# A nanobody against a Fusobacterium KTSC domain-containing protein

The target is a KTSC domain-containing protein from Fusobacterium, possibly one domain of it, and the binder is a 126-residue nanobody. Every structure and binding outcome here comes from computation, not measurement.

Target sequence: MDNIFLKNLDSELLKHLEYIPDKNILVVTFQNNNEYLYENVTSEIFETLKTAKSNPLYEYSYGKCFHRLIRSFPDVYIFHKIG

Starting design: QVQLVESGGGLVQAGGSLRLSCAASGNFNDFDIVGWYRQTPGSQRELVATIIGRRGSFAGNTNYVDSVKGRFTISGDNAKNTVYLQMSSLKPEDTAVYYCNLDRLVRSGGGFDDYWGQGTQVTVSS

Backbone model:
């Protein structure tokens, strides 16, 4: 499976998303250039985030989608600050 | 830039054990993501286990595919630049070519550098 790389998102919060489908690993670069690695992010969760700009459930926002799907569940999506 | 060399494969009886090694040509970086995959002819490679590298040790999180949980253990030795897969209670269905993989984050949104070994054959006879 090819790794997926979304650069320079149209988002006030998120800058880049880098995803390893086989390993369920998401790396997020924020607009302040901090980087975080998230574990246990399945392809279904990532696809929802990837398409957030088309989704009224998340008010068409990557930041809101990320917060509501992933950041709100730190016991599920174990995270590490990496830069 | 990073070369990965697997070793430790071979022929083993069902119920037996093997330890695979993945030697890297250089030091592992903090948050390098190392995986073992396996492949049988006519099938796609499948992930077996992952370990996230940490500076000073491989005390990072590990994950396993359900079919190997409790039988396989992934670990690392930073001093030897090596990641291991300890395989126990081997079954004929574990027969495959096993590959070591490294995903290394390229900072500032540069994606991942993705490195693969050449593979080592594991054959489990009944």
């Amino acid at each position: 499976m090819d790794n997926i790389f979304l650069k320079n998102l149209d988002s006030e919060l998120l800058k880049h998303l880098e995803y390893i489908p086989d390993k369920n690993i998401l790396v997020v670069t924020f607009q302040n250039n901090n980087e975080y690695l998230y574990e246990n992010v399945t392809s279904e969760i990532f696809e929802t985030l990837k398409t957030a700009k088309s989704n009224p459930l998340y008010e068409y926002s990557y930041g809101k989608c990320f917060h509501r799907l992933i950041r709100s569940f730190p016991d599920v999506y174990i995270f590490h600050k990496i830069g | 830039q990073v070369q990965l060399v697997e070793s430790g494969g071979g022929l083993v009886q069902a119920g037996g054990s093997l330890r695979l090694s993945c030697a890297a040509s250089g030091n592992f970086n903090d948050f390098d993501i190392v995986g073992w995959y396996r492949q049988t002819p006519g099938s796609q490679r499948e992930l077996v286990a992952t370990i996230i590298g940490r500076r000073g040790s491989f005390a990072g999180n590990t994950n396993y595919v359900d079919s190997v949980k409790g039988r396989f253990t992934i670990s690392g030795d930073n001093a030897k630049n090596t990641v291991y897969l300890q395989m126990s209670s081997l079954k004929p269905e574990d027969t495959a070519v096993y590959y070591c993989n490294l995903d290394r984050l390229v900072r500032s949104g540069g994606g991942f550098d993705d490195y693969w070994g050449q593979g080592t054959q594991v054959t489990v006879s009944s």

Numbering runs sequentially along each chain, not by an antibody scheme. The binder sits across several target strands and the loop carrying D22 and K23. Its I33, Y37, L47, T50, N101 and D103 surround target K23. CDR2 lies by target E39, CDR1 reaches H80 and I82, and CDR3 stretches over E18, I20, V27 and E35. Mutations always refer to the binder.

## CDR3 and CDR2 on the target's strands

The first mutant is R107->G. The arginine forms a salt bridge with target E35 and a hydrogen bond to the backbone of I82. Our model suggests that the mutation severely hinders recognition of the target. No reliable pose emerges, probably because glycine removes an anchoring side chain and loosens the loop.

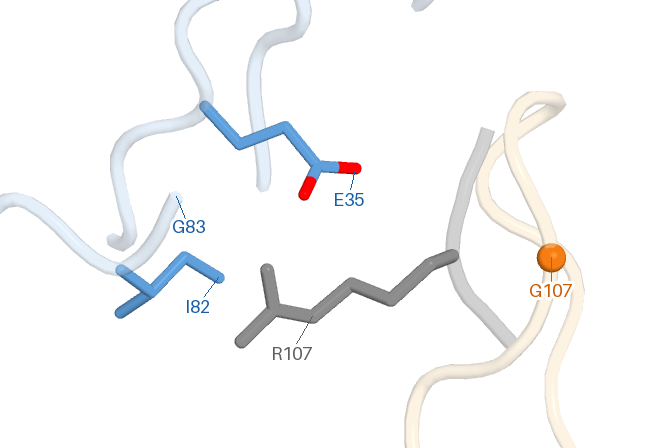
R107->G overlaid on the earlier pose near target E35, I82 and G83, with the old side chain gray, the new one orange and target residues blue. Here and below, any dashes link polar atoms that lie close in one sampled model; the text follows the consensus of the predictions, so the two can differ.

I52->V/G109->T changes an isoleucine resting against target E39 and a glycine that only grazes F5, K7, H16, E18 and E35. The computed verdict is greatly reduced binding. The complex is too uncertain to read, and the two effects cannot be separated.

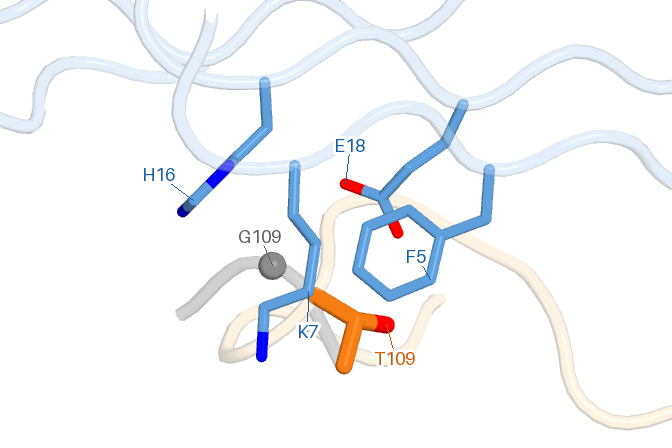
G109->T overlaid on the earlier pose near target F5, K7, H16 and E18.

I52->K puts a positive charge in place of that same contact with target E39. Bearing this substitution, the binder is predicted to bind far less strongly, with no dependable pose. Despite the nearby glutamate, lysine may be a poor fit beside the target's nonpolar I25 and L37.

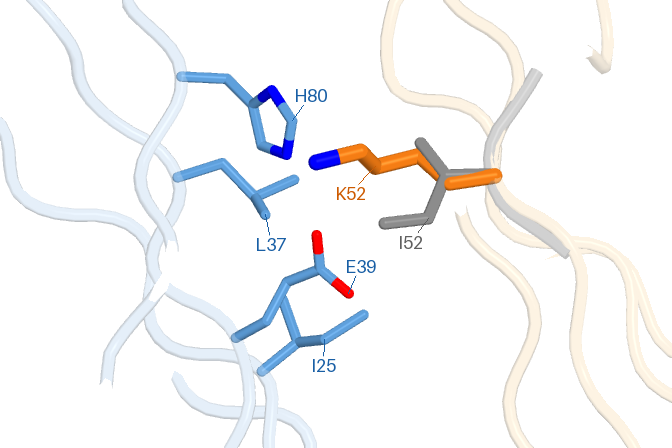
I52->K overlaid on the earlier pose among target I25, L37, E39 and H80.

## Around target K23 and along CDR3

In G35->K/N101->Y, both original residues lie by target K23: the glycine brushes it and the asparagine hydrogen-bonds to it. For this pair, predicted binding is much lower. The model cannot place the binder convincingly. Either larger side chain could crowd the site, and the added lysine could repel the target's.

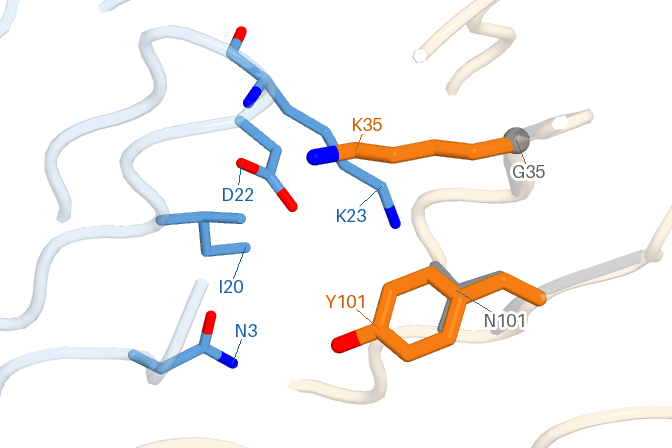
G35->K/N101->Y overlaid on the earlier pose near target N3, I20, D22 and K23.

L105->F enlarges a leucine that lies against target V27 and I82. Our model suggests that it strongly hinders recognition. The placement becomes uncertain, perhaps because a rigid ring does not fit where the branched leucine does.

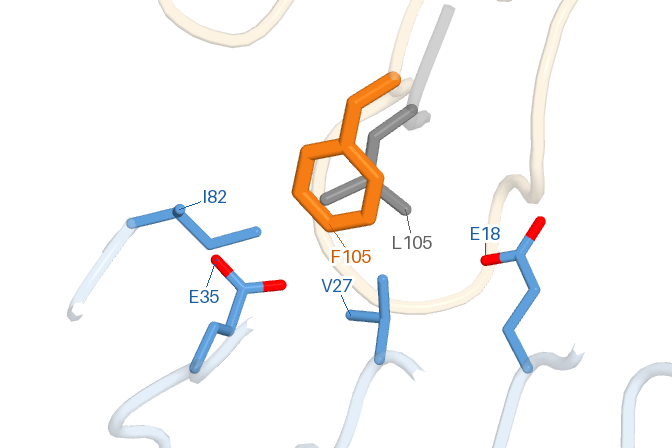
L105->F with target E18, V27, E35 and I82.

G109->S adds a small side chain to the glycine that skims the target near F5, H16 and E18. The modelled verdict is sharply reduced binding, without a trustworthy pose. Such light contacts do not explain the loss. The loop may need a backbone shape that favors glycine, which would also fit the threonine mutant.

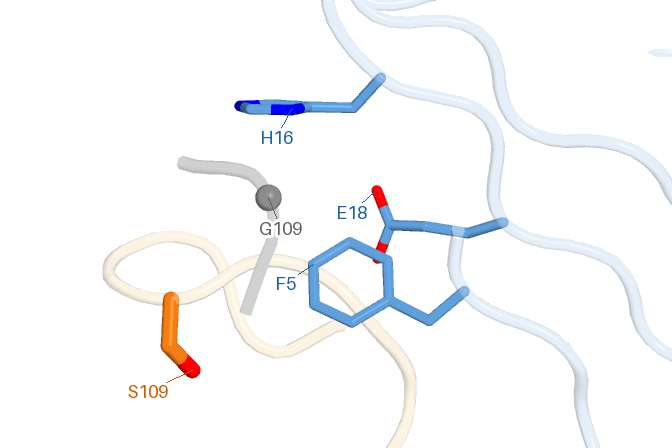
G109->S overlaid on the earlier pose near target F5, H16 and E18.

D103->Q/G109->E alters that glycine together with an aspartate that salt-bridges target K23, hydrogen-bonds to N3 and touches I20. With these substitutions, the binder is expected to bind much less strongly. No clear pose results. Glutamine cannot form the salt bridge, but replacing G109 may be damaging enough by itself.

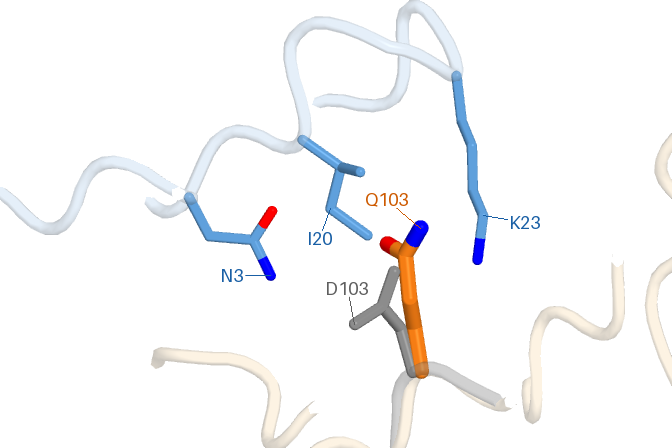
D103->Q overlaid on the earlier pose near target N3, I20 and K23.

R107->T/G111->V replaces the arginine tied to target E35 and I82, and a glycine whose backbone hydrogen-bonds to target E18. For this mutant, computed binding is far lower and the pose is unresolved. Threonine lacks arginine's reach and charge, while valine may strain the loop; either could be responsible.

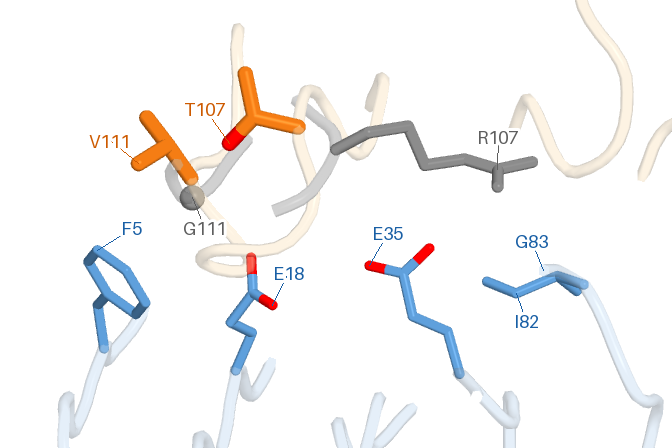
R107->T/G111->V overlaid on the earlier pose near target F5, E18, E35, I82 and G83.

G111->Y changes only the glycine bonded to target E18. Our model suggests that it hinders recognition. The tyrosine lies against target F5 and hydrogen-bonds to K7, while binder F112 takes over the backbone bond to E18 and binder D103 loses touch with I20. The new contacts apparently do not repay the disturbance to the loop.

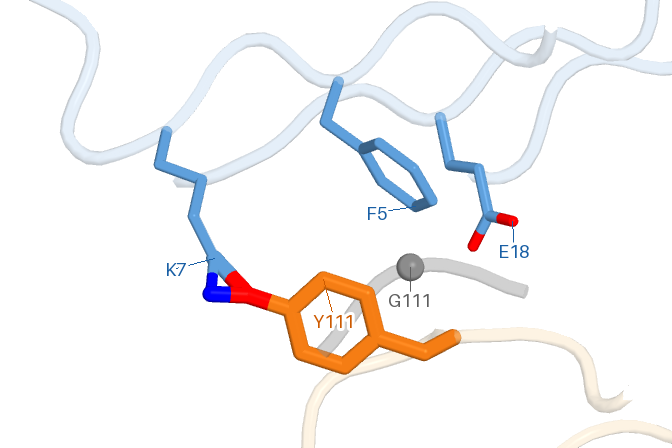
G111->Y with target F5, K7 and E18.

F31->D/D103->E replaces a ring resting on target H80 and I82 and lengthens the acid paired with target K23. The predicted verdict is heavily reduced binding, with no credible pose. A charge is probably unwelcome against I82, and the longer acid may be misaligned, but neither is tested alone.

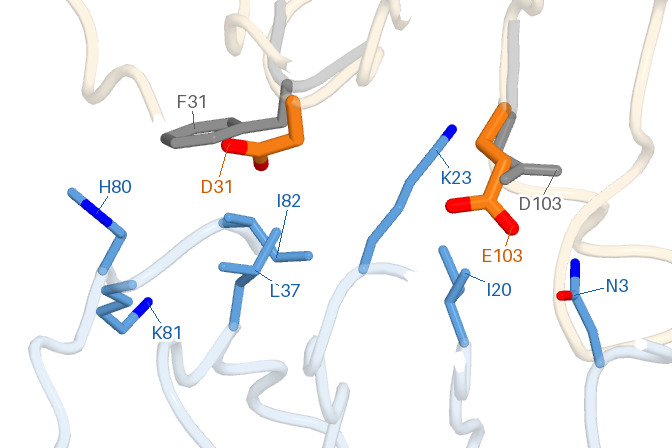
F31->D/D103->E overlaid on the earlier pose near target N3, I20, K23, H80 and I82.

## CDR2 and the middle of CDR3

T50->Y/I52->L changes the threonine touching target K23 and the isoleucine touching target E39. Bearing both substitutions, the binder is predicted to bind more strongly, and it replaces the start as the best design so far.

Y50 spans target K23, I25 and E39 and hydrogen-bonds to E39, while L52 reaches L37 and H80. Binder N63 gains a hydrogen bond to target N40, and binder N61 no longer rests against E39. Tyrosine plausibly suits this mixed surface by offering both a ring and a hydroxyl, and leucine keeps its position nonpolar. The credit belongs to the pair.

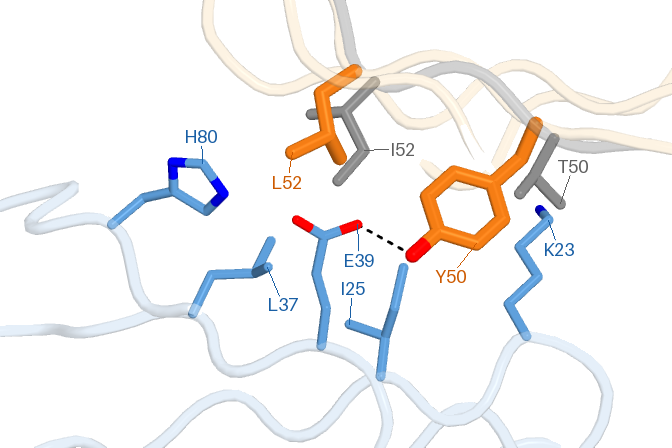
T50->Y/I52->L with target K23, I25, L37, E39 and H80.

On that background, S108->R replaces a serine that scarcely meets target H16 and E35. For this mutation, modelled binding is higher, making it the best design so far.

R108 hydrogen-bonds through its backbone to target H16 and E35, while its side chain lies along T29 and N33 and bonds to the N33 backbone. Binder R107 now rests on target I82, and binder F112 leaves V27. Arginine's length and hydrogen-bond donors probably let it use polar surface beyond serine's reach.

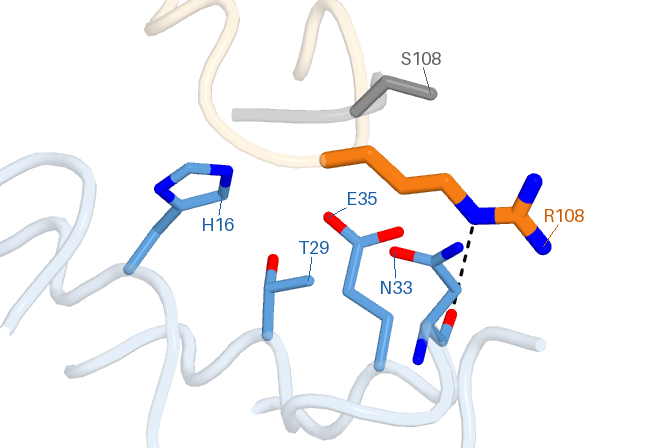
S108->R with target H16, T29, N33 and E35.

Y50->T/R108->V removes the tyrosine spanning target K23, I25 and E39 and the arginine beside H16, T29, N33 and E35. Our model suggests that this greatly hinders recognition.

T50 touches only target K23, and V108 makes no lasting contact. Binder L52, N63 and L105 lose target L37, N40 and V27, respectively. New hydrogen bonds from binder I33, R54 and R107 do not appear to compensate. Both short side chains give up contacts, so the loss cannot be assigned to one.

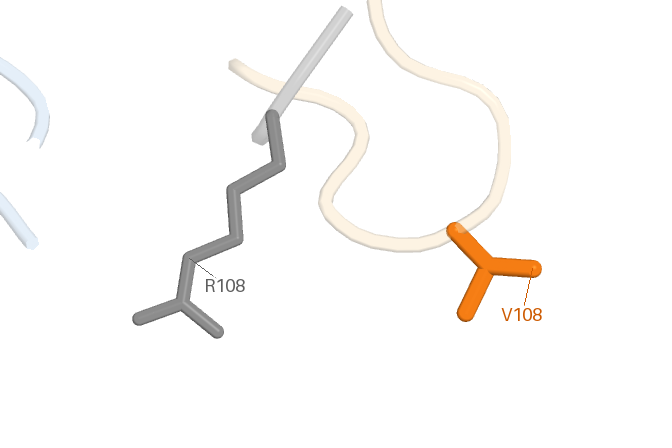
R108->V, with the old binder overlaid on the new pose and no target residue close enough to draw.

## CDR3 and its flanking contacts

F58->S/F112->L changes a CDR2 phenylalanine with no persistent target contact and a CDR3 phenylalanine that now rests on target I20. The computed verdict is improved binding, and both mutations join the best design so far.

S58 also stays clear of the target. L112 lies against target N3 and I4 and makes a backbone hydrogen bond to N3. Binder Y37 and D103 gain hydrogen bonds to target K23 and N3, respectively, and binder N63 switches from N40 to E39. Binder L105 and R107 come away from target I82. The smaller leucine may let CDR3 settle differently, though an indirect effect of S58 cannot be excluded.

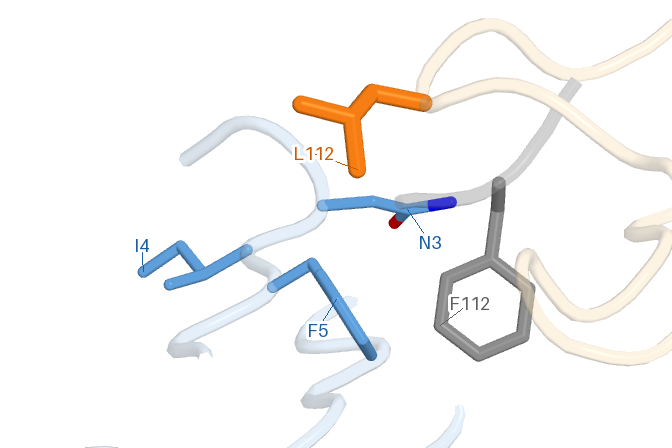
F112->L near target N3, I4 and F5, with the old binder overlaid on the new pose.

Y50->V/R108->K replaces the tyrosine on target K23, I25 and E39 and an arginine that now salt-bridges E35 and bonds to the I82 backbone. With these substitutions, the binder is expected to bind far less strongly, and its placement is unreliable. Valine lacks the ring and hydroxyl, and lysine keeps the charge without arginine's flat bonding group. Either could matter.

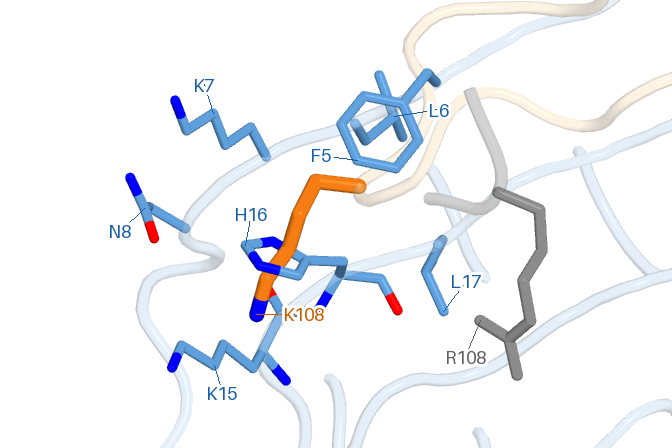
R108->K overlaid on the earlier pose, with target residues including F5, K7, K15 and H16.

In F31->Y/R107->Y, the phenylalanine touches target I82. The arginine now lies on target F5 and H16, hydrogen-bonds to T29 and salt-bridges E35. For this pair, predicted binding is much lower.

Y31 keeps the I82 contact, while Y107 rests on H16 and E35 without the arginine's polar bonds. That loss is the likelier cause, consistent with the other R107 mutants, although the change at 31 is not isolated.

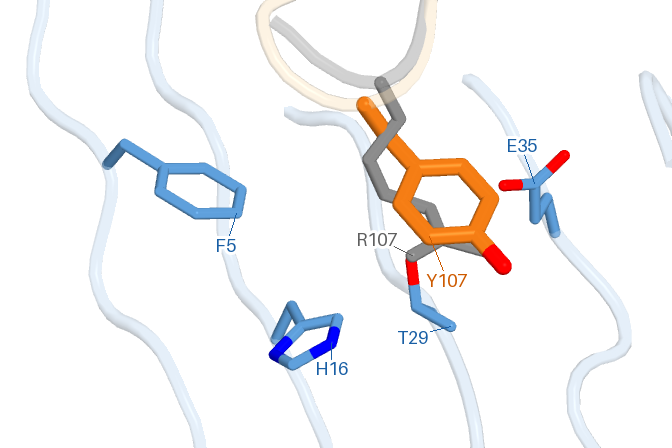
R107->Y with target F5, H16, T29 and E35.

## What the target favors

The best design overall carries T50->Y/I52->L/F58->S/S108->R/F112->L. It is predicted to bind far better than the start, with a confidently modelled interface.

Final design: QVQLVESGGGLVQAGGSLRLSCAASGNFNDFDIVGWYRQTPGSQRELVAYILGRRGSSAGNTNYVDSVKGRFTISGDNAKNTVYLQMSSLKPEDTAVYYCNLDRLVRRGGGLDDYWGQGTQVTVSS

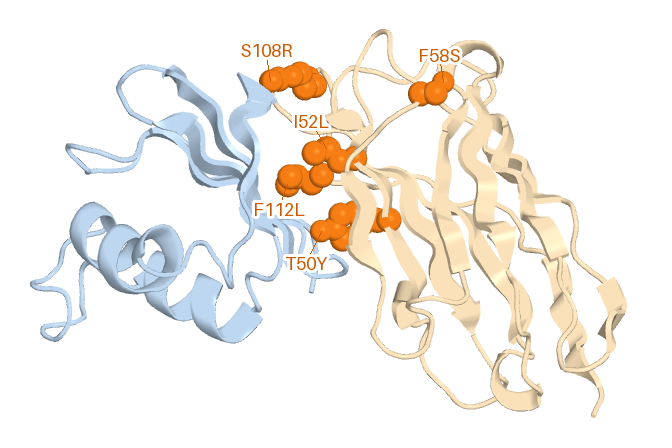
The whole final complex, with the target pale blue, the binder pale orange and side chains that differ from the start as orange spheres.

The predictions favor surrounding target K23 with polar partners, here binder Y37, N101 and D103, backed by nonpolar I33 and L47. They favor arginines at binder 107 and 108, both paired with target E35; of the gains, only S108->R is shown alone. Tyrosine at 50 with leucine at 52 suits the mixed surface of target I25, L37, E39 and H80.

Nonpolar side chains complete the modelled interface: binder F31 on target I82, L105 on E18 and V27, V106 on F5 and E18, and L112 on N3 and I4.

The predictions argue against replacing either arginine, putting lysine at 52, enlarging L105 to a ring or adding side chains to G109 and G111. Changes at N101 and D103 and shortening Y50 also fare poorly, though only in combination with other mutations. New contacts alone are not enough if they unsettle CDR3.